Researcher: The target is a DUF2299 domain-containing protein from Thermococcus, possibly just one domain of it. Its sequence is MAGTHETIEVIKGIIHILEQAKMPSGIHIENSRDVTVEGNILINCGIEVKNSEKVEVFANRVDDKTRGEVIELLYDLIALLKYQPRDRSKIKEVLSKIKQIAEPVYYALISVSTLKDIMGL

The starting binder is a nanobody: QVKLEESGGGLVQAGGSLRLSCAASERSSVPILMAWFRQAPGAEREFVAVIGYSGRITYYADSVKGRFTISRDNAKVTVYLQMNNLKREDTAVYFCAVHVVDNDSDYGERFDYWGQGTQVTVSS

Predicted structure:
């Protein structure tokens, strides 16, 4: 029970961050050299480079539609966690979709013991 | 607070179709679950269908599976129930209900706000 409430509060926090972020740091490179940033999907955030040399940035994508979709999936996850009996199959399905489109959000979520246990991790 | 208004009820012949709508207004909190329930005269209110925020997660009562389809439009904050192949047993007052994200209640399957209901009558 305490684990479920804490998990829901983490999810609400992520939603809040996603809703409020206009210029969040997605990838920050500072005092670095010979760095390649490639193939990232940046959800409503950018790439910041400071005091660095030979930084190459390729094929990164910033996607506001993906931000909206992630928020919707996070709301679904809250509802599934509140619903009894808990539908573990549906929870796994939602988490897998989040992993597909917003991998950093997925890893933040599975750091929470309730979701980690559901995923068998 | 959320206020709910159902529409689309009426009289229909068995085998026919009807589409119910329920719009949510005065939305101080996000309806993360939207659902339909029904109550026949002298019976307990029974679950019909529920839909999650993204529309990807749906559940149906066994008695309506394959005949009813729940959907939602988040821009209008409206839930719909498409009812096909209606039977006399579907005659009831249909209620929409929502669960909002800001309610910290752990009462699974409980809904925070309810509409006044719309009558569906299926004639032979």
């Amino acid at each position: 029970m305490a684990g479920t409430h804490e998990t829901i509060e983490v999810i609400k926090g992520i939603i809040h961050i996603l809703e409020q972020a206009k210029m969040p740091s997605g990838i920050h490179i500072e005092n670095s050299r010979d760095v390649t940033v490639e193939g990232n999907i940046l959800i409503n955030c950018g790439i910041e480079v400071k005091n660095s040399e030979k930084v190459e940035v390729f094929a990164n994508r910033v996607d506001d539609k993906t931000r909206g979709e992630v928020i919707e999936l996070l709301y679904d996850l809250i509802a599934l966690l509140k619903y009894q009996p808990r539908d573990r199959s549906k929870i796994k399905e939602v988490l897998s979709k989040i992993k597909q489109i917003a991998e950093p959000v997925y890893y933040a979520l599975i750091s929470v013991s309730t979701l980690k246990d559901i995923m068998g991790l | 607070q959320v206020k709910l208004e159902e529409s689309g009820g009426g009289l229909v012949q068995a085998g026919g179709s009807l589409r119910l709508s329920c719009a949510a207004s005065e939305r101080s909190s996000v309806p993360i679950l939207m659902a339909w329930f029904r109550q026949a005269p002298g019976a307990e209110r029974e679950f019909v269908a529920v839909i999650g925020y993204s529309g990807r997660i749906t559940y149906y009562a066994d008695s309506v599976k394959g005949r009813f389809t729940i959907s939602r439009d988040n821009a209008k904050v409206t839930v719909y129930l498409q009812m096909n192949n209606l039977k006399r047993e579907d005659t009831a007052v249909y209620f929409c209900a929502v669960h909002v994200v800001d309610n910290d209640s752990d009462y699974g399957e409980r809904f925070d706000y309810w509409g006044q209901g719309t009558q569906v009558t299926v004639s032979s």

Where does it sit?

Modeller: On a mostly helical surface with an adjoining loop. Its CDR1 lies against target Tyr75, Ile78 and Ala79, CDR2 centres on target Asp76, and CDR3 reaches target Lys82 and Tyr83. Numbering is sequential along each chain, with no antibody scheme. All structures and binding effects here are computed rather than measured.

Researcher: What is the expected affinity change for the binder's Leu33Tyr and Asn103Asp variant?

Modeller: A predicted decrease, so the start remains the working design. Leu33 rests on target Ala79, and Asn103 has a backbone hydrogen bond with target Lys82. The variant cannot be placed reliably, leaving the cause unclear.

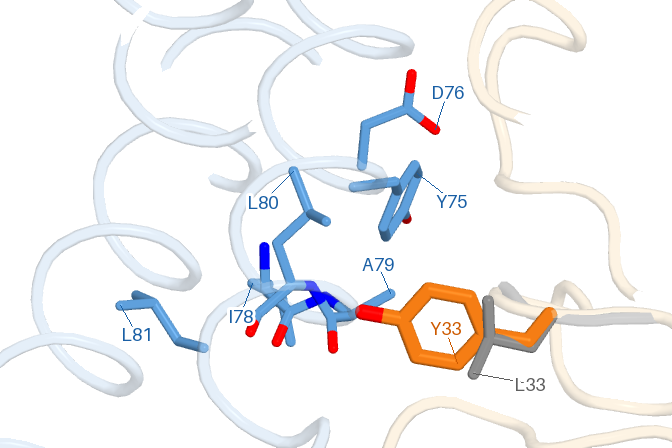
Leu33Tyr laid onto the earlier pose, with the old side chain gray, the new one orange, and target residues including Ala79 blue. In every panel, a dashed line is a polar contact in that particular model; the text follows the consensus of the predictions, so the two can differ.

Researcher: Is Glu109Asn expected to keep, gain or lose binding?

Modeller: Likely to gain a great deal, and it enters the working design. Glu109 lies against target Tyr83. Asparagine keeps that contact, adds target Gln84 and hydrogen-bonds to its backbone, while binder Val50 now meets target Tyr83. A short, neutral amide can donate a hydrogen bond, which probably suits this loop better than a carboxylate.

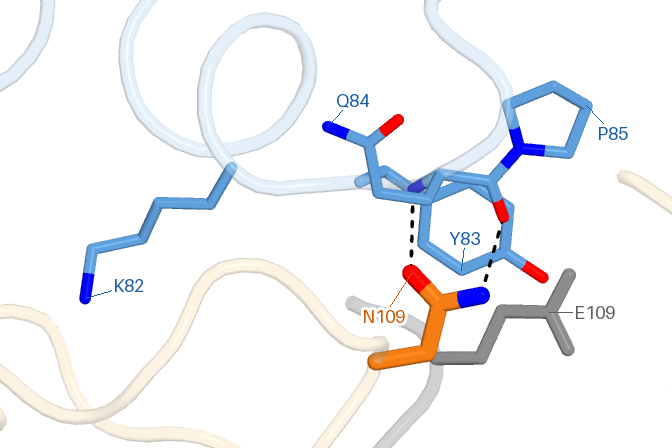
Glu109Asn beside target Lys82, Tyr83 and Gln84.

Researcher: What is the expected effect of Val30Trp with Val50Trp?

Modeller: Expected to diminish binding sharply, so neither stays. Position 30 loses its hold on target Tyr75, although Trp50 extends from target Tyr83 to Ala79 and Gln84. Either indole may be too bulky for its place.

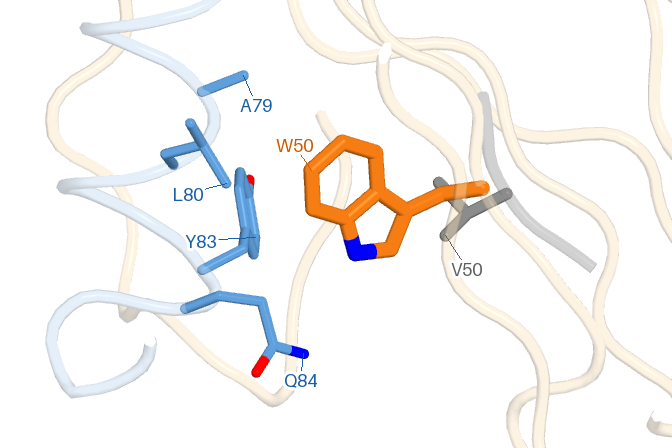
Val50Trp with target Ala79, Tyr83 and Gln84.

Researcher: How should affinity change with Val30Tyr and Asn109Tyr?

Modeller: A large predicted decrease, and both are dropped. They replace side chains that touch target Tyr75 and the Tyr83–Gln84 loop, respectively. No dependable pose emerges to show which matters.

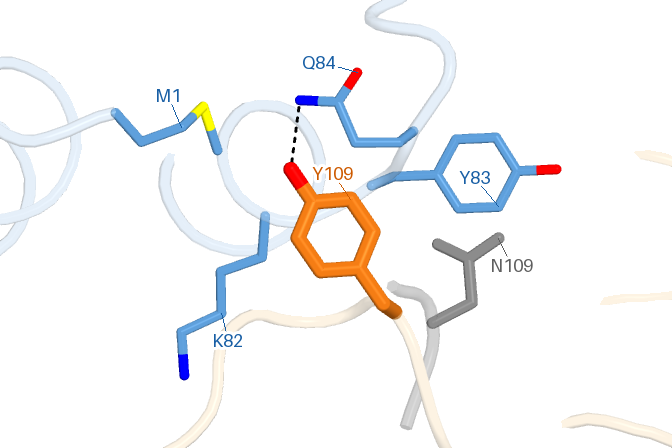
Asn109Tyr near target Lys82, Tyr83 and Gln84.

Researcher: Would Ser54Pro with Ile57Phe keep, gain or lose binding?

Modeller: Likely to lose heavily, so the working design stands. Ser54 hydrogen-bonds to target Asp76 through both backbone and side chain. Proline, lacking an amide hydrogen and a hydroxyl, only touches target Glu72. Phe57 keeps target Leu80 but trades Asp76 and Lys90 for Tyr83. Binder Tyr53 also loses its bond to target Asp76, so abandoning that acid is a plausible cause.

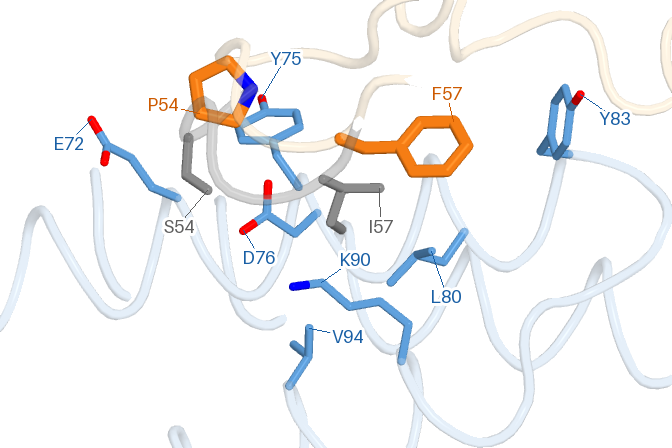
Ser54Pro and Ile57Phe with target Glu72, Asp76, Leu80 and Tyr83.

Researcher: What should His99Tyr with Gly108Thr do to binding?

Modeller: Expected to diminish it greatly, and neither is kept. His99 lies against target Lys82 and hydrogen-bonds to it, while Gly108 grazes target Lys82 and Gln84. Larger residues might crowd the lysine, but the variant's placement is too uncertain to tell.

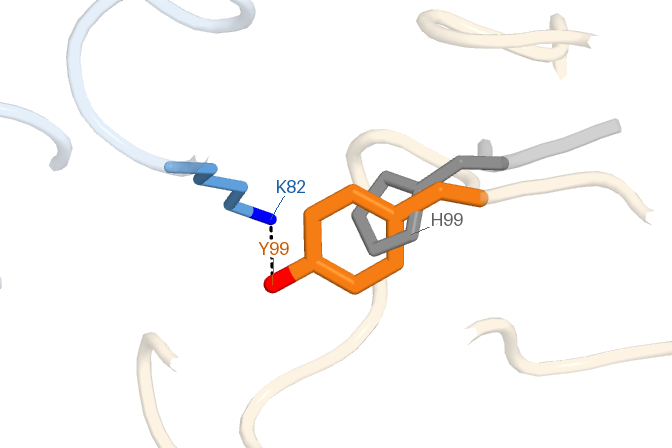
His99Tyr beside target Lys82.

Researcher: What is the expected affinity change for Val50Ile alone?

Modeller: A large predicted decrease, so valine stays. Both side chains touch target Tyr83, and the only loss elsewhere is a like-charge approach between binder Arg56 and target Lys97. The contacts do not explain this result.

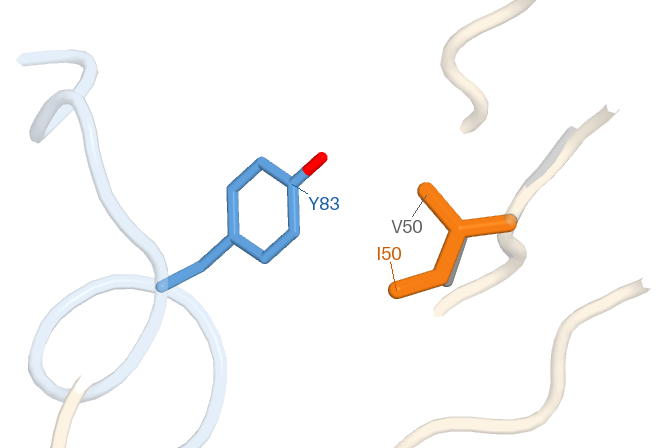
Val50Ile beside target Tyr83.

Researcher: Is Ser54Asp with Tyr107Glu expected to keep, gain or lose binding?

Modeller: Likely to lose binding, and the pair is set aside. Asp54 retains the backbone bond to target Asp76 but puts negative charge beside that acid and target Glu72. Tyr107 rests against target Thr4 and Lys82, whereas glutamate only brushes the lysine. Repulsion and lost packing could both contribute.

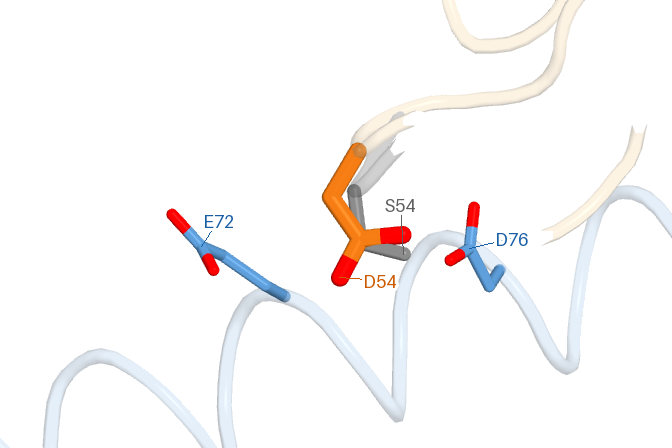
Ser54Asp with target Glu72 and Asp76.

Researcher: What effect is expected from Tyr53Glu with Arg56Thr?

Modeller: Much weaker predicted binding, so neither carries forward. Glu53 keeps the tyrosine's contacts but brings an acid to target Glu72 and Asp76. Thr56 exchanges a salt bridge with target Glu69 for contacts with target Lys90, Glu93, Val94 and Lys97. Binder Ile32, Val50 and Ile57 all lose some packing, suggesting an unfavorable shift across the interface.

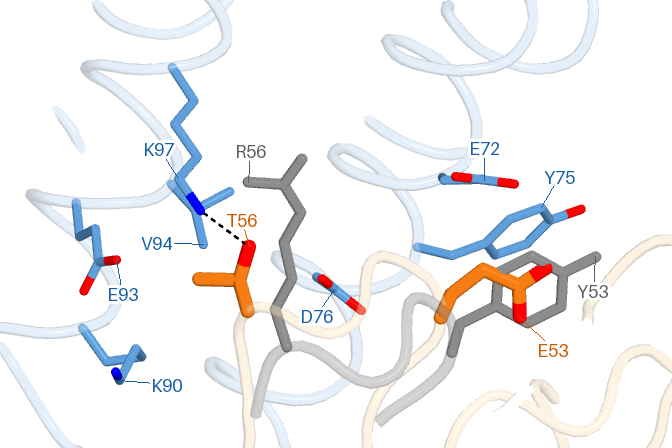
Tyr53Glu and Arg56Thr with target Glu72, Asp76, Lys90 and Lys97.

Researcher: And the affinity change for Tyr107Asn with Arg110Glu?

Modeller: A large computed decrease, leaving the working design unchanged. The ring against target Thr4 and Lys82 is removed, and Arg110, which has no stable target partner, gives way to the opposite charge. Without a trustworthy pose, the cause stays open.

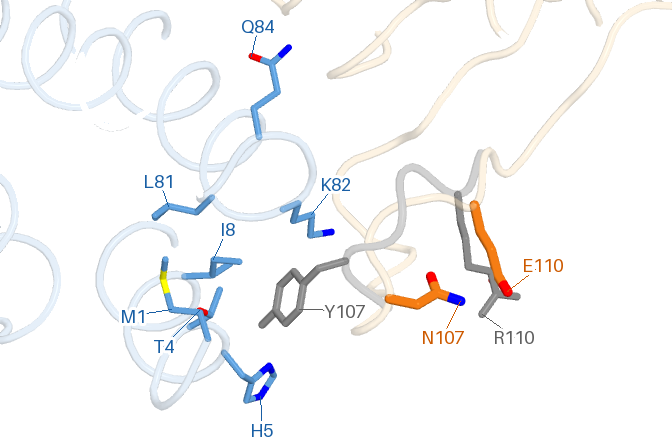
Tyr107Asn and Arg110Glu with target Thr4, His5, Lys82 and Gln84.

Researcher: Would Val101Tyr with Asp106Glu keep, gain or lose binding?

Modeller: Likely to gain, and both join the working design. Tyr101 preserves valine's backbone bond to target Lys12 and its contacts with target Tyr75 and Ile78, while adding packing against target Lys12 and Ile15. Glu106 skims target Thr4, His5, Leu81 and Lys82, where aspartate has no lasting contact. The ring plausibly fills space between helices, though this trial does not separate the substitutions.

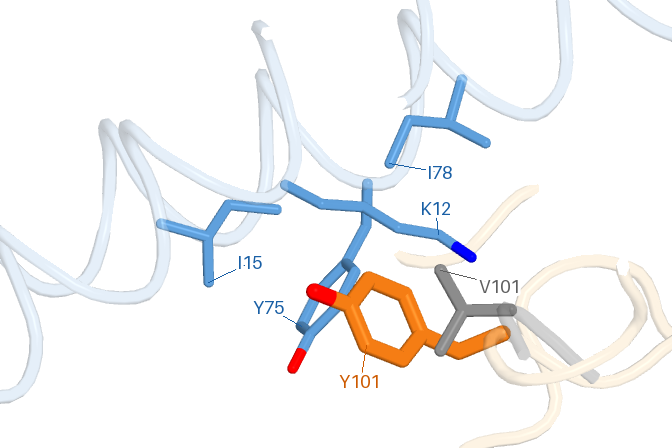
Val101Tyr among target Lys12, Ile15, Tyr75 and Ile78.

Researcher: What is the expected effect of Tyr101Trp?

Modeller: Expected to diminish binding sharply, so tyrosine stays. Tryptophan still touches target Lys12 and Tyr75 and reaches His16, but loses target Ile15, Ile78 and the backbone bond to Lys12. The broader ring apparently cannot settle into the same space.

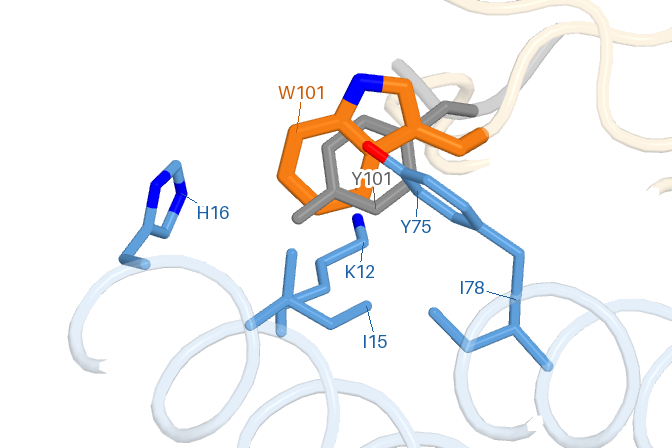
Tyr101Trp among target Lys12, Ile15, His16, Tyr75 and Ile78.

Researcher: How should affinity change with Asn109Val?

Modeller: A large predicted decrease, and asparagine is retained. Valine touches target Lys82 and Tyr83 but gives up Gln84 and the bond to its backbone. Binder Tyr101 also loses its bond to target Lys12. Since valine is similar in size, the amide's hydrogen bonding probably matters.

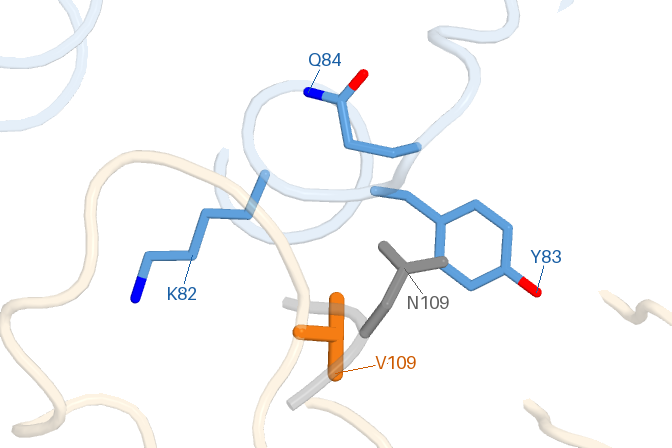
Asn109Val beside target Lys82, Tyr83 and Gln84.

Researcher: Is Asn103Gln with Ser105Asp expected to keep, gain or lose binding?

Modeller: Likely to lose a great deal, so both are discarded. In the working design, Asn103 and Ser105 each have a backbone hydrogen bond with target Lys82. Afterwards, Gln103 only grazes target Lys12, and Asp105 has no steady partner. The new side chains may reshape CDR3 and so disturb its backbone contacts.

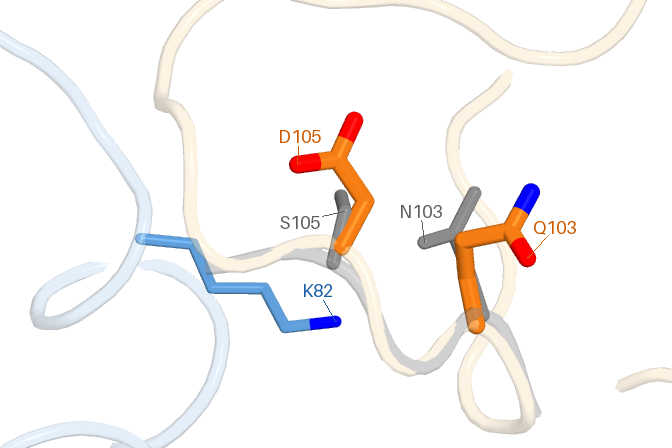
Asn103Gln and Ser105Asp with target Lys82.

Researcher: What should Val50Leu with Tyr59Phe do to binding?

Modeller: Expected to diminish it greatly, and neither stays. Val50 and Tyr59 both touch target Tyr83, and Tyr59 hydrogen-bonds to target Asp87. Phenylalanine lacks the hydroxyl for that bond, but with no reliable pose, leucine could equally be responsible.

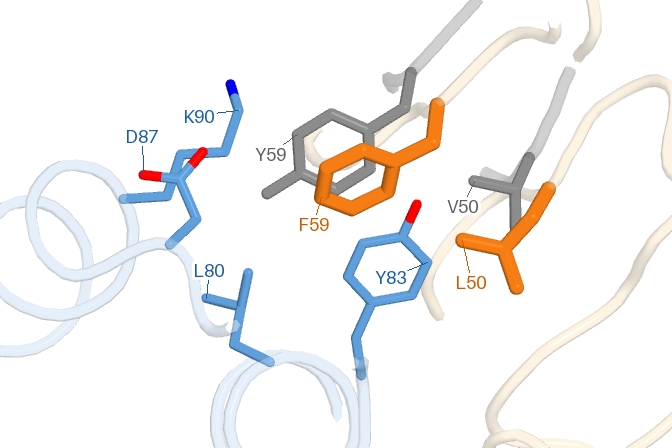
Val50Leu and Tyr59Phe with target Leu80, Tyr83 and Asp87.

Researcher: What affinity change is expected for Gly52Leu with Ser54Ala?

Modeller: A predicted increase, and both enter the working design. Gly52 hardly reaches target Asp76, whereas leucine covers target Asp76, Ala79 and Leu80. Ala54 gives up the hydroxyl bond to target Asp76 but preserves the backbone one. Binder Leu33 gains target Tyr83, while binder Arg56 loses its salt bridge with target Glu69. Added nonpolar packing may outweigh the polar losses, though neither substitution is tested alone.

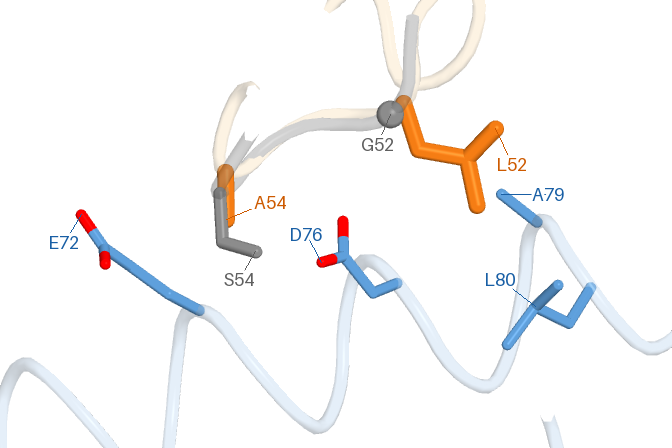
Gly52Leu and Ser54Ala with target Asp76, Ala79 and Leu80.

Researcher: Would Leu52Gly with Tyr101Ala keep, gain or lose binding?

Modeller: Likely to lose heavily, so the working design stands. This strips away the leucine covering target Ala79 and Leu80 and the ring spanning target Ile15 and Ile78. Lost packing is a reasonable guess, but no credible pose supports it or apportions the effect.

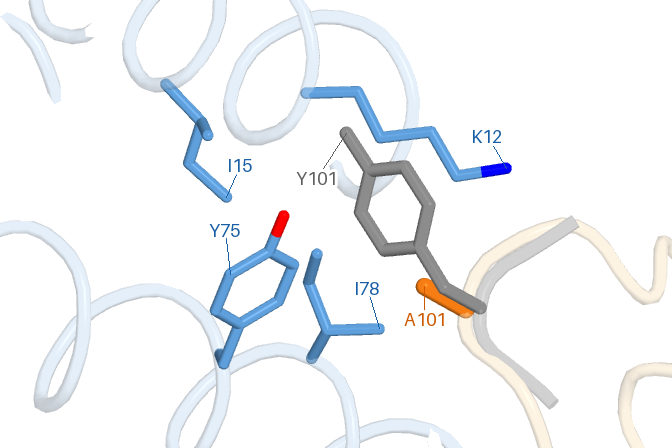
Tyr101Ala with target Lys12, Ile15, Tyr75 and Ile78.

Researcher: Which design comes out best overall?

Modeller: The one carrying Gly52Leu, Ser54Ala, Val101Tyr, Asp106Glu and Glu109Asn. It is predicted to bind far better than the start, with a confidently modelled interface. Its sequence is QVKLEESGGGLVQAGGSLRLSCAASERSSVPILMAWFRQAPGAEREFVAVILYAGRITYYADSVKGRFTISRDNAKVTVYLQMNNLKREDTAVYFCAVHVYDNDSEYGNRFDYWGQGTQVTVSS

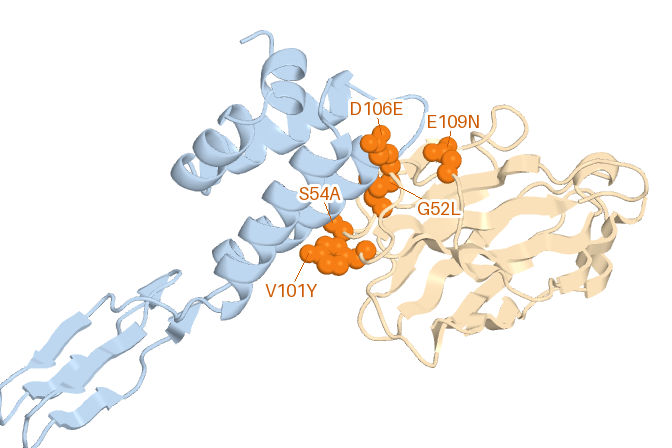
The whole final complex, with the target pale blue, the binder pale orange and side chains that differ from the start as orange spheres.

Researcher: What does this target want from a binder?

Modeller: The predictions favor closely fitted nonpolar cover over target Tyr75, Ala79, Leu80 and Tyr83, supplied by binder Val30, Ile32, Leu33, Val50, Leu52 and Ile57. At binder position 101 they favor tyrosine, which bridges target Lys12 and Ile15 to Tyr75 and Ile78.

Around that packing, they favor specific hydrogen bonds. Binder Tyr53 and a small, neutral residue at 54 make backbone bonds with target Asp76. Binder His99, Asn103, Ser105 and Gly108 hold target Lys82, and binder Tyr59 bonds to target Asp87. The best-isolated preference is for asparagine at binder 109, bonded to the backbone of target Gln84.

Single substitutions in the binder argue against isoleucine at 50, tryptophan at 101, and glutamate or valine at 109. Less certainly, because the changes come in pairs, the predictions also disfavor aromatics at 30, other large residues at 50, proline at 54, acids at 53 or 54, replacing Tyr107, and disturbing the residues that hold target Lys82.